The target was a peptidase C39-like domain-containing protein from Erysipelotrichales.

Target sequence: MARVLNSYLFPGTSIPSADEPGYHVQTLSPDDHTQDASDTFSRRCVQNIDDGYPVFAAVDLNALYPALAHANHMVIVIGYEKNKDQITSYYIIDPYPPVQDEVHRGLKQFTAQELVRAILVNEEPAYIW

Starting antibody Fv, numbered sequentially along each chain: VH: QVHLEESGGGLVKPGGSLRLSCVASGFDENYDGDSWIRQAPGKGLEWLSYISRDGYTISNADSMKGRFTISRDNARSSLYLQVHSLRVEDTAVYYCARSSSDEEDPILSFDHWGQGTLVTVSS VL: QSALTQPPSASGTPGQRVTISCSGSSSNIGGDSVHWYQQLPGTAPKLLIYSNSKRPSGVPDRFSGSRSGTSASLAISGLRSEDEADYYCAAYDFSLNAWVFGTGTKVTVL

Co-folded model of the target and the binder:
């Protein structure tokens, strides 16, 4: 996905290094330190969203919606709330129709802990930033 | 065919605490997680709490308001519900139930139920 | 906590068809997938219908389910005395992040 996005947004760019412009892939391990992973994700979300670009997160479907089975799932992070320099929650768009409602469609809000845990417990933990 | 058995119910005074247990036995196919569901005498079913098989995901009904804590111990094939500050309205049969889905529909159902354990809250 | 609305009772004679309605909202039944549970007197509930219309192994095909809009229906054809039980619909409510059950319907076989 990152290469497709970069080819549209930044012609001639594939997967940049972390300090170059364009979309990046971050993979994670289930054994990663949760607070470090949360802090890095938070910083990258603020940077991307403030610049007008979403973050794409691979999450465990069950971790967001306990009524649903475990499955590798993609959500689009489009906003955040923070208190005293700490992100408290994220706004995401979930494109999966069964979790959508008529009032908010795919717009959902999850705490920072909920979303980061959903990434970390996924079978293939990753996000595109 | 999994079998679920609840225990730990009984008579308790208001303000008391109980720890309910559910032990799984028999052949256990791949499943997603387990819940506690209760039924007050002569009333309907009320979902209380869910925990995923691996223990990473916990979801609670708003009615729990921090008085009930679900947990599991997979080494003992056991599910627990710690219940604090019991009130008369908590009098019910408490069921454990196991959840799975089929390949075409990820929305979970309660496929297997225990026989329940009665909690009576009375002075 | 919200509940799905069911008629409190339904009855029929052996061989008849009985239907049970279940009314909810866009955040629960309207979101897809309704399940039905049968509770025989003095026993635990048992999964009867899942994913609107599917039957678990061992449930006879005279039990059928359907969903339309924010409502669901369970039908029992060829009513038998052993079908005398309480029946509950259930759906996940994505606004409440909670399972919600119907108010229950007692089926009586006359």
């Amino acid at each position: 996905m990152a290469r497709v996005l970069n080819s549209y947004l930044f012609p001639g760019t594939s997967i940049p290094s972390a300090d170059e412009p364009g979309y990046h892939v971050q993979t994670l391990s289930p054994d990663d330190h949760t607070q470090d992973a949360s802090d890095t994700f938070s910083r990258r979300c603020v940077q991307n969203i403030d610049d007008g670009y979403p973050v794409f997160a691979a999450v465990d479907l069950n971790a967001l919606y306990p009524a649903l089975a475990h499955a590798n799932h993609m959500v689009i992070v489009i906003g955040y709330e923070k208190n005293k320099d700490q992100i408290t929650s994220y706004y995401i768009i979930d494109p999966y129709p069964p979790v959508q409602d008529e009032v908010h469609r795919g717009l959902k809000q999850f705490t920072a802990q909920e979303l980061v845990r959903a990434i970390l417990v996924n079978e293939e933990p990753a996000y595109i930033w | 065919q999994v079998h679920l058995e609840e225990s730990g119910g009984g008579l308790v005074k208001p303000g008391g605490s109980l720890r309910l247990s559910c032990v799984a036995s028999g052949f256990d196919e791949n499943y997603d997680g387990d819940s506690w569901i209760r039924q007050a005498p002569g009333k309907g079913l009320e979902w209380l709490s869910y925990i995923s098989r691996d223990g990473y995901t916990i979801s609670n009904a708003d009615s729990m308001k921090g008085r009930f804590t679900i947990s599991r111990d997979n080494a003992r094939s056991s599910l627990y519900l710690q219940v604090h500050s019991l009130r008369v309205e908590d009098t019910a049969v408490y069921y454990c139930a196991r959840s799975s889905s089929d390949e075409e529909d990820p929305i979970l159902s309660f496929d297997h139920w225990g026989q329940g354990t009665l909690v009576t809250v009375s002075s | 906590q919200s509940a799905l609305t069911q008629p409190p009772s339904a009855s029929g004679t052996p061989g008849q068809r009985v239907t049970i309605s279940c009314s909810g909202s866009s955040s629960n039944i309207g979101g897809d997938s309704v399940h039905w549970y049968q509770q025989l007197p003095g026993t635990a509930p048992k999964l009867l219908i899942y994913s609107n219309s599917k039957r678990p192994s061992g449930v006879p095909d005279r039990f059928s389910g359907s969903r339309s809009g924010t409502s669901a229906s369970l039908a029992i054809s060829g009513l038998r005395s052993e079908d005398e039980a309480d029946y509950y619909c259930a759906a996940y409510d994505f606004s409440l992040n909670a399972w919600v059950f119907g108010t229950g319907t007692k089926v009586t076989v006359l």

Every structure and every effect on binding described here was computed, and none was measured.

## VH S59->T

VH S59->T, which added a methyl group in CDR-H2, was predicted to be harmful relative to the starting design. Neither version could be placed reliably on the target, so no contact explained the difference. The start remained the incumbent.

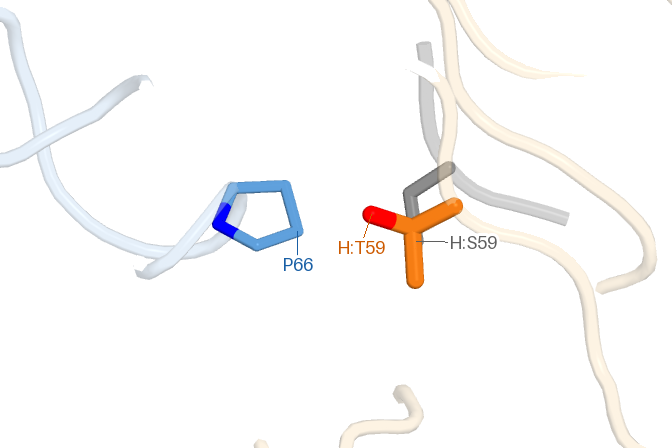
VH S59->T is shown with target P66, with the old side chain in gray, the new one in orange and target residues in blue. The close-ups each come from a single predicted structure, whose polar contacts are dashed; the discussion ignores those that don't recur across predictions.

## VH 50 and 108, VL 92 and 94

Together, VH Y50->W, VH L108->V, VL Y92->T and VL F94->L were expected to hurt. They altered CDR-H2, CDR-H3 and CDR-L3, mostly by shrinking side chains. The binding geometry stayed uncertain, no single mutation could be blamed, and the set was dropped.

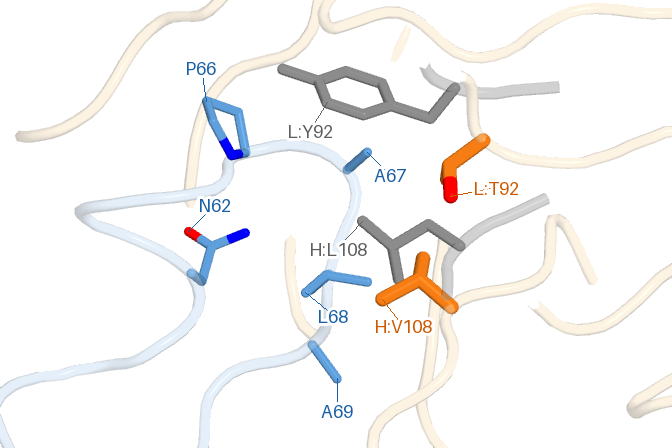
VH L108->V and VL Y92->T are shown with target N62 and P66 through A69.

## VL D32->G

VL D32->G in CDR-L1 was predicted to be helpful and became the incumbent. The Fv now took up a defined position, although the glycine made no consistent contact with the target. The benefit was presumably indirect, perhaps from removing a negative charge or letting the loop bend more freely.

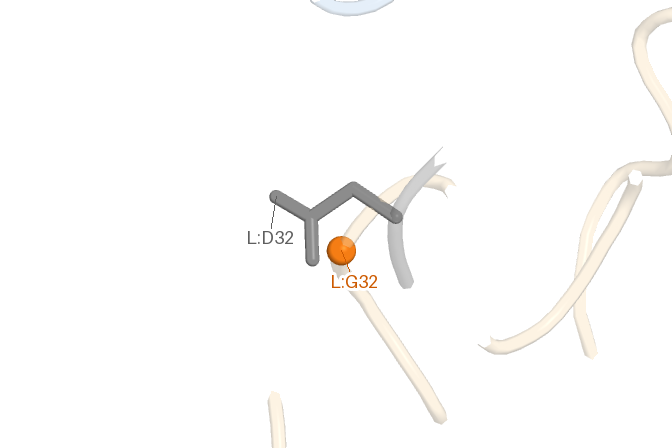
VL D32->G is shown with no target residue near enough to be drawn.

## VH 59, 107 and 108, VL 92

The mutant combining VH S59->G, VH I107->V, VH L108->N and VL Y92->R was expected to hurt badly and was discarded.

In the incumbent, all these positions met the same target loop. VH S59 lay against target P66, VH I107 against L68 and VL Y92 against A67. VH L108 covered target A67 through A69 and formed a backbone-to-backbone hydrogen bond with A67. The mutant had no dependable placement. Smaller or more polar side chains probably suited this nonpolar stretch poorly, though their individual effects could not be separated.

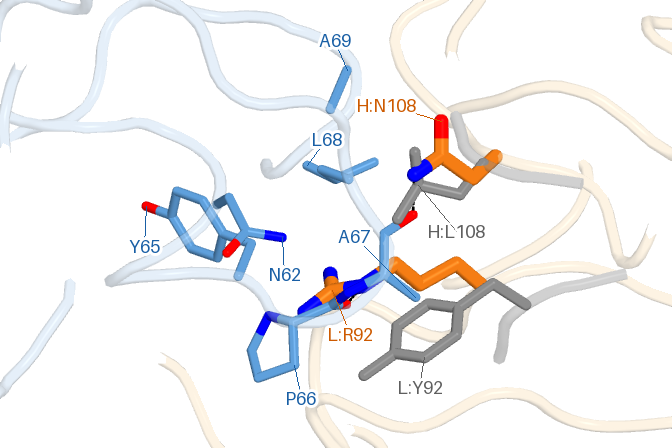
VH L108->N and VL Y92->R are shown with target N62 and Y65 through A69.

## VH D32->Y

A strongly harmful effect was predicted for VH D32->Y in CDR-H1. The aspartate had rested against target A69 and hydrogen-bonded to the backbone of H70. With tyrosine, the model no longer settled on a binding mode, plausibly because a bulky ring could not reproduce the carboxylate's bond in that space. The aspartate stayed.

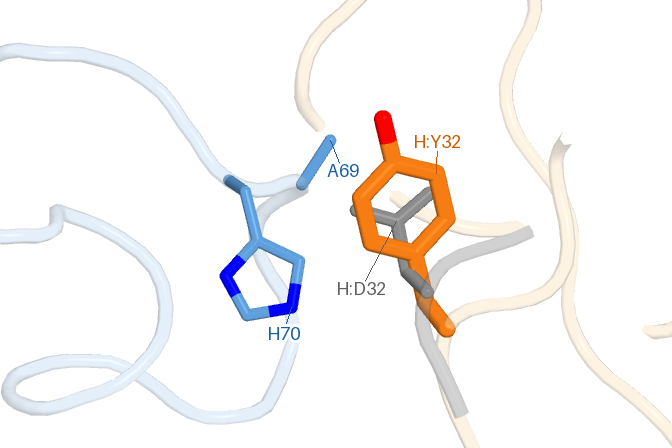
VH D32->Y is shown with target A69 and H70.

## VH P106->K

VH P106->K in CDR-H3 was expected to help and was carried forward. Lysine kept the proline's contact with target L61 and its backbone bond to A69, but gave up contact with Y96. In CDR-H2, the VH Y56 backbone and VH T57 gained hydrogen bonds to the target's helical R117.

Lysine's long aliphatic stem can lie against a leucine, and removing the proline ring may have let the Fv seat itself better.

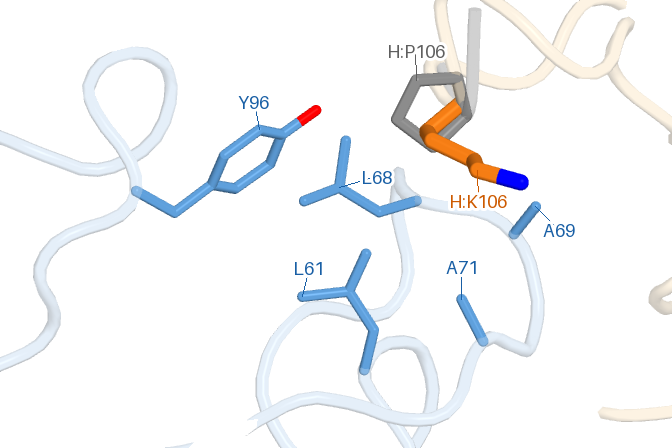
VH P106->K is shown with target L61, L68, A69, A71 and Y96.

## VH 32 and 101, VL 92 and 94

Combining VH D32->V, VH S101->V, VL Y92->G and VL F94->Y was predicted to be very harmful, and the incumbent stood.

VH D32 had bonded to both the backbone and side chain of target H70, and VH S101 had grazed A69. VL Y92 had leaned on target A67, and VL F94 on V99. The mutant could not be positioned with confidence. Losing the carboxylate and the VL Y92 ring were plausible causes, but neither was isolated.

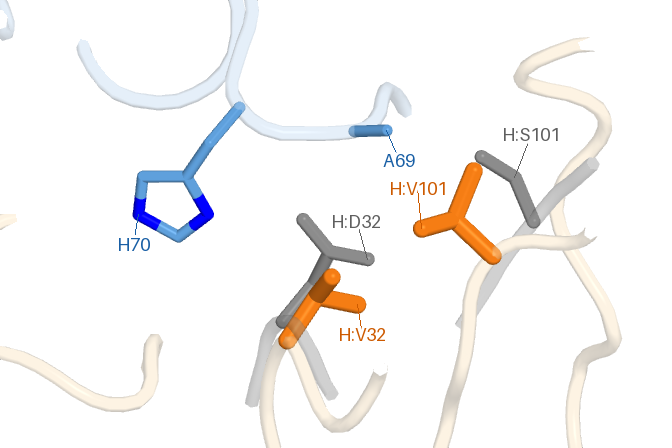
VH D32->V and VH S101->V are shown with target A69 and H70, with the mutant overlaid on the earlier design's pose.

## VH R53->D

The charge reversal VH R53->D in CDR-H2 was predicted to be helpful, giving a new incumbent. Arginine had made no lasting target contact, whereas aspartate hydrogen-bonded to target H70. A short carboxylate is a good partner for a histidine ring, which probably explained the gain.

VH D32 traded its bond to the target H70 side chain for packing against it, and VH K106 reached target A71. The gain came despite VH D54 moving close to the like-charged target D60.

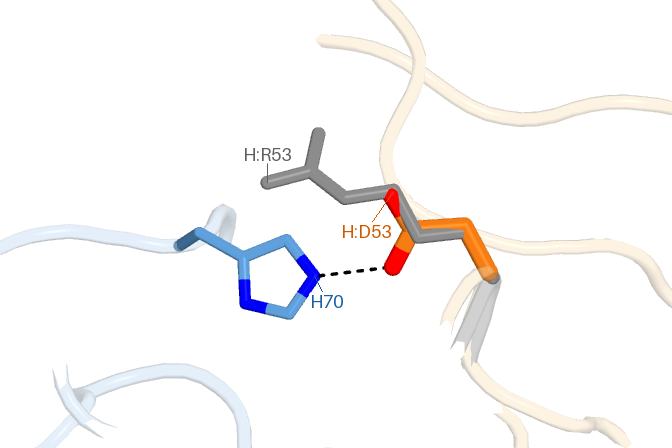
VH R53->D is shown with target H70.

## VH L108->V

On its own, VH L108->V in CDR-H3 was expected to hurt severely and was rejected. Valine retained the backbone bond to target A67 and still touched A67 through A69, but the surroundings shifted. VH I107 lost target L68 and VH T57 lost P66, while VL F94 gained Y65 and VH D54 moved away from D60.

The shorter, beta-branched side chain may have seated the target loop less snugly, although these modest changes did not fully explain so large a penalty.

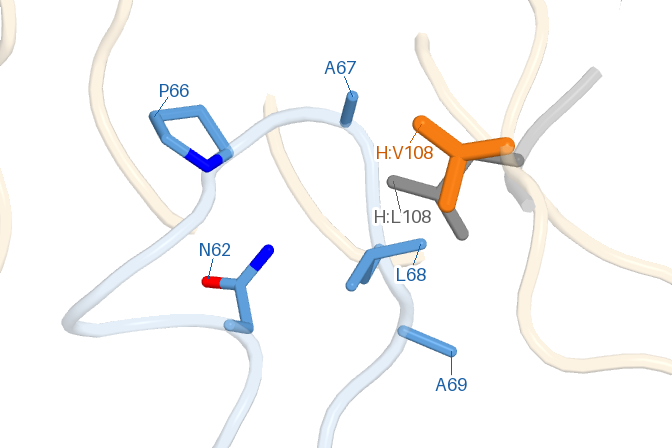
VH L108->V is shown with target N62 and P66 through A69.

## VH I107->Q

VH I107->Q, also in CDR-H3, was predicted to be harmful. Isoleucine had touched target A67 and L68, while glutamine reached only L68 and added no hydrogen bond. A polar amide was probably a poorer match for these aliphatic residues, and isoleucine was retained.

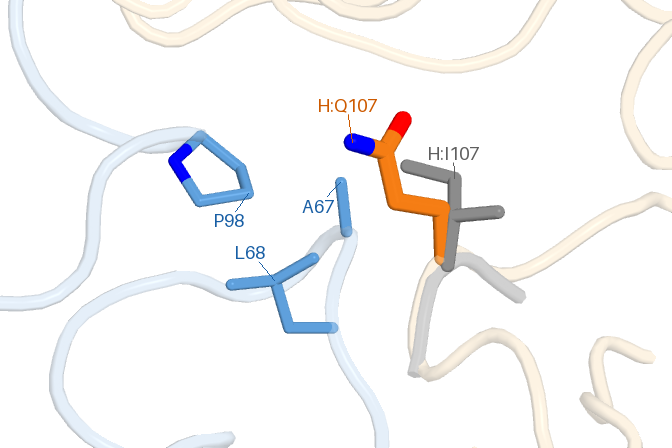
VH I107->Q is shown with target A67, L68 and P98.

## VH D32->E

Lengthening the CDR-H1 acid with VH D32->E was expected to hurt, so it was not adopted here. Glutamate preserved the contact with target A69 and the bond to the H70 backbone, but no longer packed against H70. VH T57 exchanged contact with target A63 for packing and a hydrogen bond at N62, and VL F94 gained Y65. The extra methylene apparently fitted less well in this setting, even with the backbone bond intact.

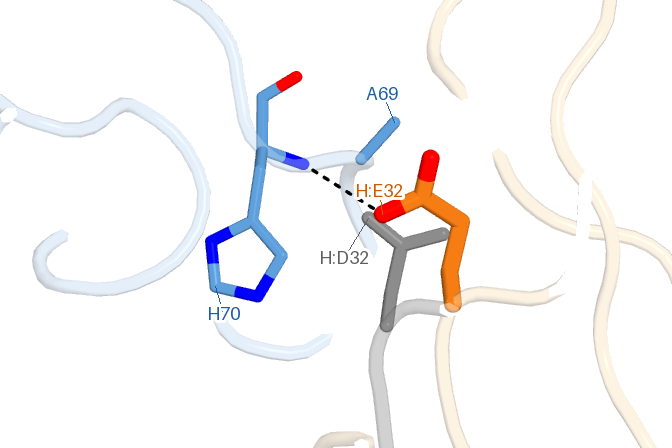
VH D32->E is shown with target A69 and H70.

## VH S52->I

VH S52->I in CDR-H2 was predicted to be highly harmful and was set aside. Serine had only brushed target N62 and H70, yet isoleucine left the Fv without a well-defined position. The likely reading was that this polar gap had little room for a branched hydrophobic group.

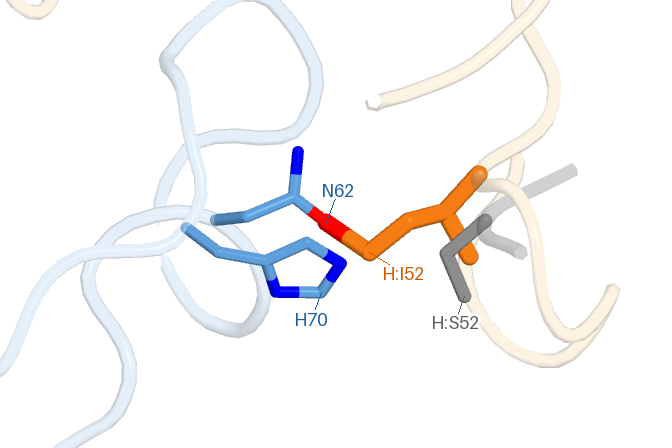
VH S52->I is shown with target N62 and H70.

## VH K106->G

Removing the side chain through VH K106->G was expected to hurt greatly. The backbone bond to target A69 survived, and the VH D105 backbone gained one to Y96, but the contacts with L61 and A71 disappeared. This suggested that side-chain packing mattered here and that lysine had offered more than freedom from proline. Lysine was kept.

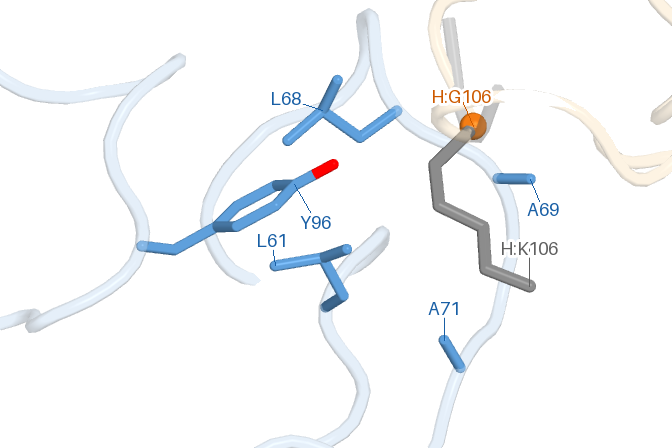
VH K106->G is shown with target L61, L68, A69, A71 and Y96.

## VH 32 and 50, VL 31 and 92

As a group, VH D32->E, VH Y50->G, VL G31->I and VL Y92->W were predicted to be helpful, and all entered the incumbent.

In CDR-L1, VL I31 lay across target V99, Q100 and D101, where glycine had made no stable contact. In CDR-L3, the larger ring of VL W92 covered target P66 as well as A67. VH G50 gave up the tyrosine's hydrogen bond to target N62 and its contact with P66. VH T57 bonded to N62 instead and lost A63.

VH E32 again held the target H70 backbone without packing against that residue. VH K106 added contact with target A69, and VL F94 with Y65. The wider VL surface was a plausible source of the gain, especially as VH D32->E alone had been expected to hurt, but this mutant could not apportion credit.

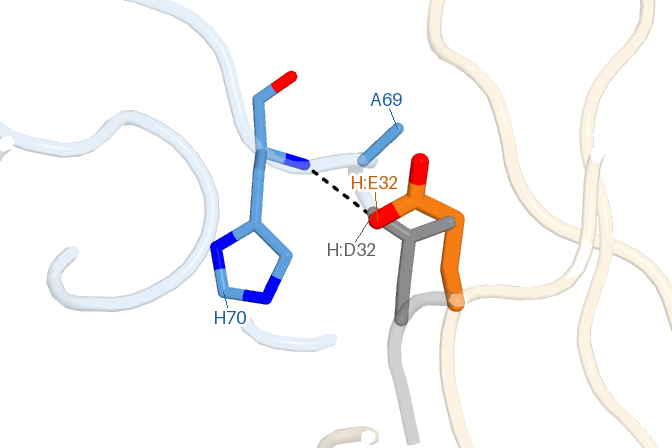
VH D32->E is shown with target A69 and H70.

## VH 106, VL 29, 92 and 98

The mutant carrying VH K106->L, VL I29->V, VL W92->Y and VL A98->K was expected to hurt and was not kept. VH L106 maintained contact with target L61 and A69, including the backbone bond, but missed A71. VL Y92 touched the same target residues as tryptophan, and VL positions 29 and 98 engaged the target neither before nor after.

VH T57 also lost its bond to target N62 and its contact with P66. Reduced reach at VH 106 or a smaller ring at VL 92 could have contributed, as could indirect effects.

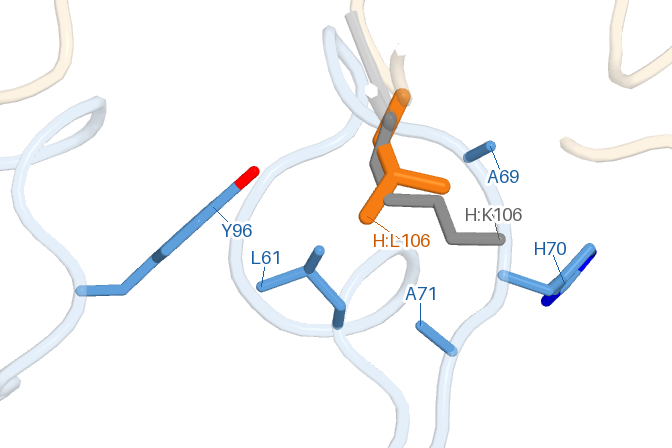
VH K106->L is shown with target L61, A69, H70, A71 and Y96.

## VH S101->D

VH S101->D in CDR-H3 was predicted to be harmless, with essentially no change. Aspartate pressed against target A69, which serine had only skimmed, and VH D105 gained contact with target P98. The added charge found no bonding partner on the target, perhaps offsetting the closer fit. The incumbent kept serine.

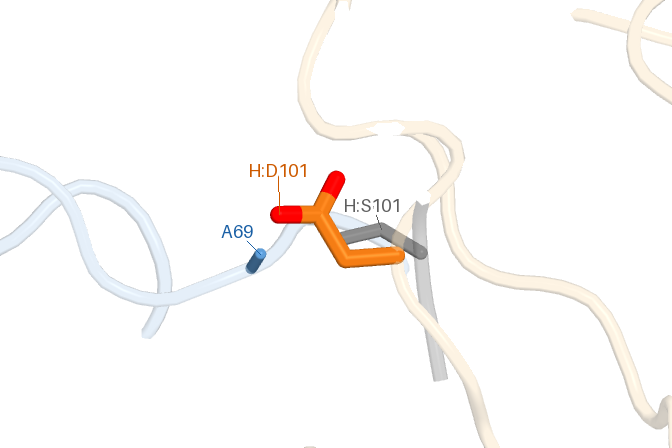
VH S101->D is shown with target A69.

## VL I31->G

The reversion VL I31->G was predicted to be harmful and was rejected. Isoleucine's packing against target V99, Q100 and D101 gave way to glancing contacts along P98 through D101. Because this mutation stood alone, it supported a real contribution from the isoleucine to predicted binding, probably through covering that second target loop.

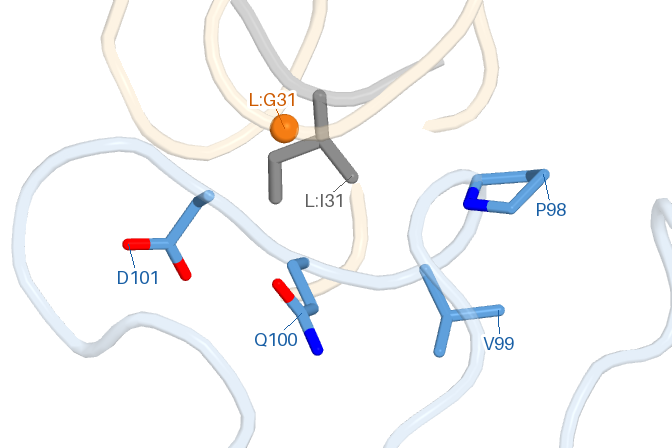
VL I31->G is shown with target P98, V99, Q100 and D101.

## The final design and what the target favored

The best design carried VH D32->E, Y50->G, R53->D and P106->K, with VL G31->I, D32->G and Y92->W. Its predicted binding was far better than the start's, although the modelled interface was only moderately confident.

Final sequence: VH: QVHLEESGGGLVKPGGSLRLSCVASGFDENYEGDSWIRQAPGKGLEWLSGISDDGYTISNADSMKGRFTISRDNARSSLYLQVHSLRVEDTAVYYCARSSSDEEDKILSFDHWGQGTLVTVSS VL: QSALTQPPSASGTPGQRVTISCSGSSSNIGIGSVHWYQQLPGTAPKLLIYSNSKRPSGVPDRFSGSRSGTSASLAISGLRSEDEADYYCAAWDFSLNAWVFGTGTKVTVL

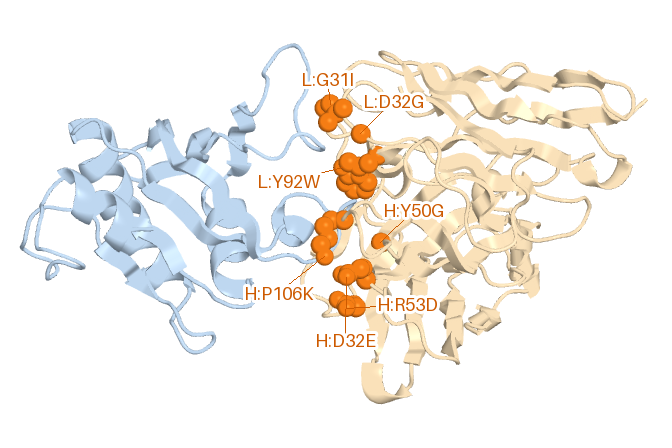
The whole final complex is shown with the target in pale blue, the binder in pale orange and side chains that differ from the start as orange spheres.

The predictions favored a binder built around the target loop from Y65 to A71. CDR-H3 gripped it through backbone bonds from VH K106 to A69 and VH L108 to A67. The preferred side chains were a long lysine at VH 106, reaching target L61 and A71, and nonpolar isoleucine and leucine at VH 107 and 108.

Target H70 favored acids, with VH position 32 bonding to its backbone and VH D53 to its side chain. VH D54 also bonded to H70, though its closeness to target D60 remained a possible liability. Elsewhere in CDR-H2, VH T57 bonded to target N62 and joined VH S59 against P66, while VH Y56 met target R117 and V121.

VL supplied mainly hydrophobic cover: I31 over target V99 through D101, W92 over P66 and A67, F94 against Y65 and V99, and W99 against A67. Glycine was favored over aspartate at VL 32, and the separate worth of VL W92 and VH G50 remained unknown.

The predictions argued against a bulky replacement at VH 52, loss of the acid at VH 32, a polar amide at VH 107, and trimming VH K106, VH L108 or VL I31.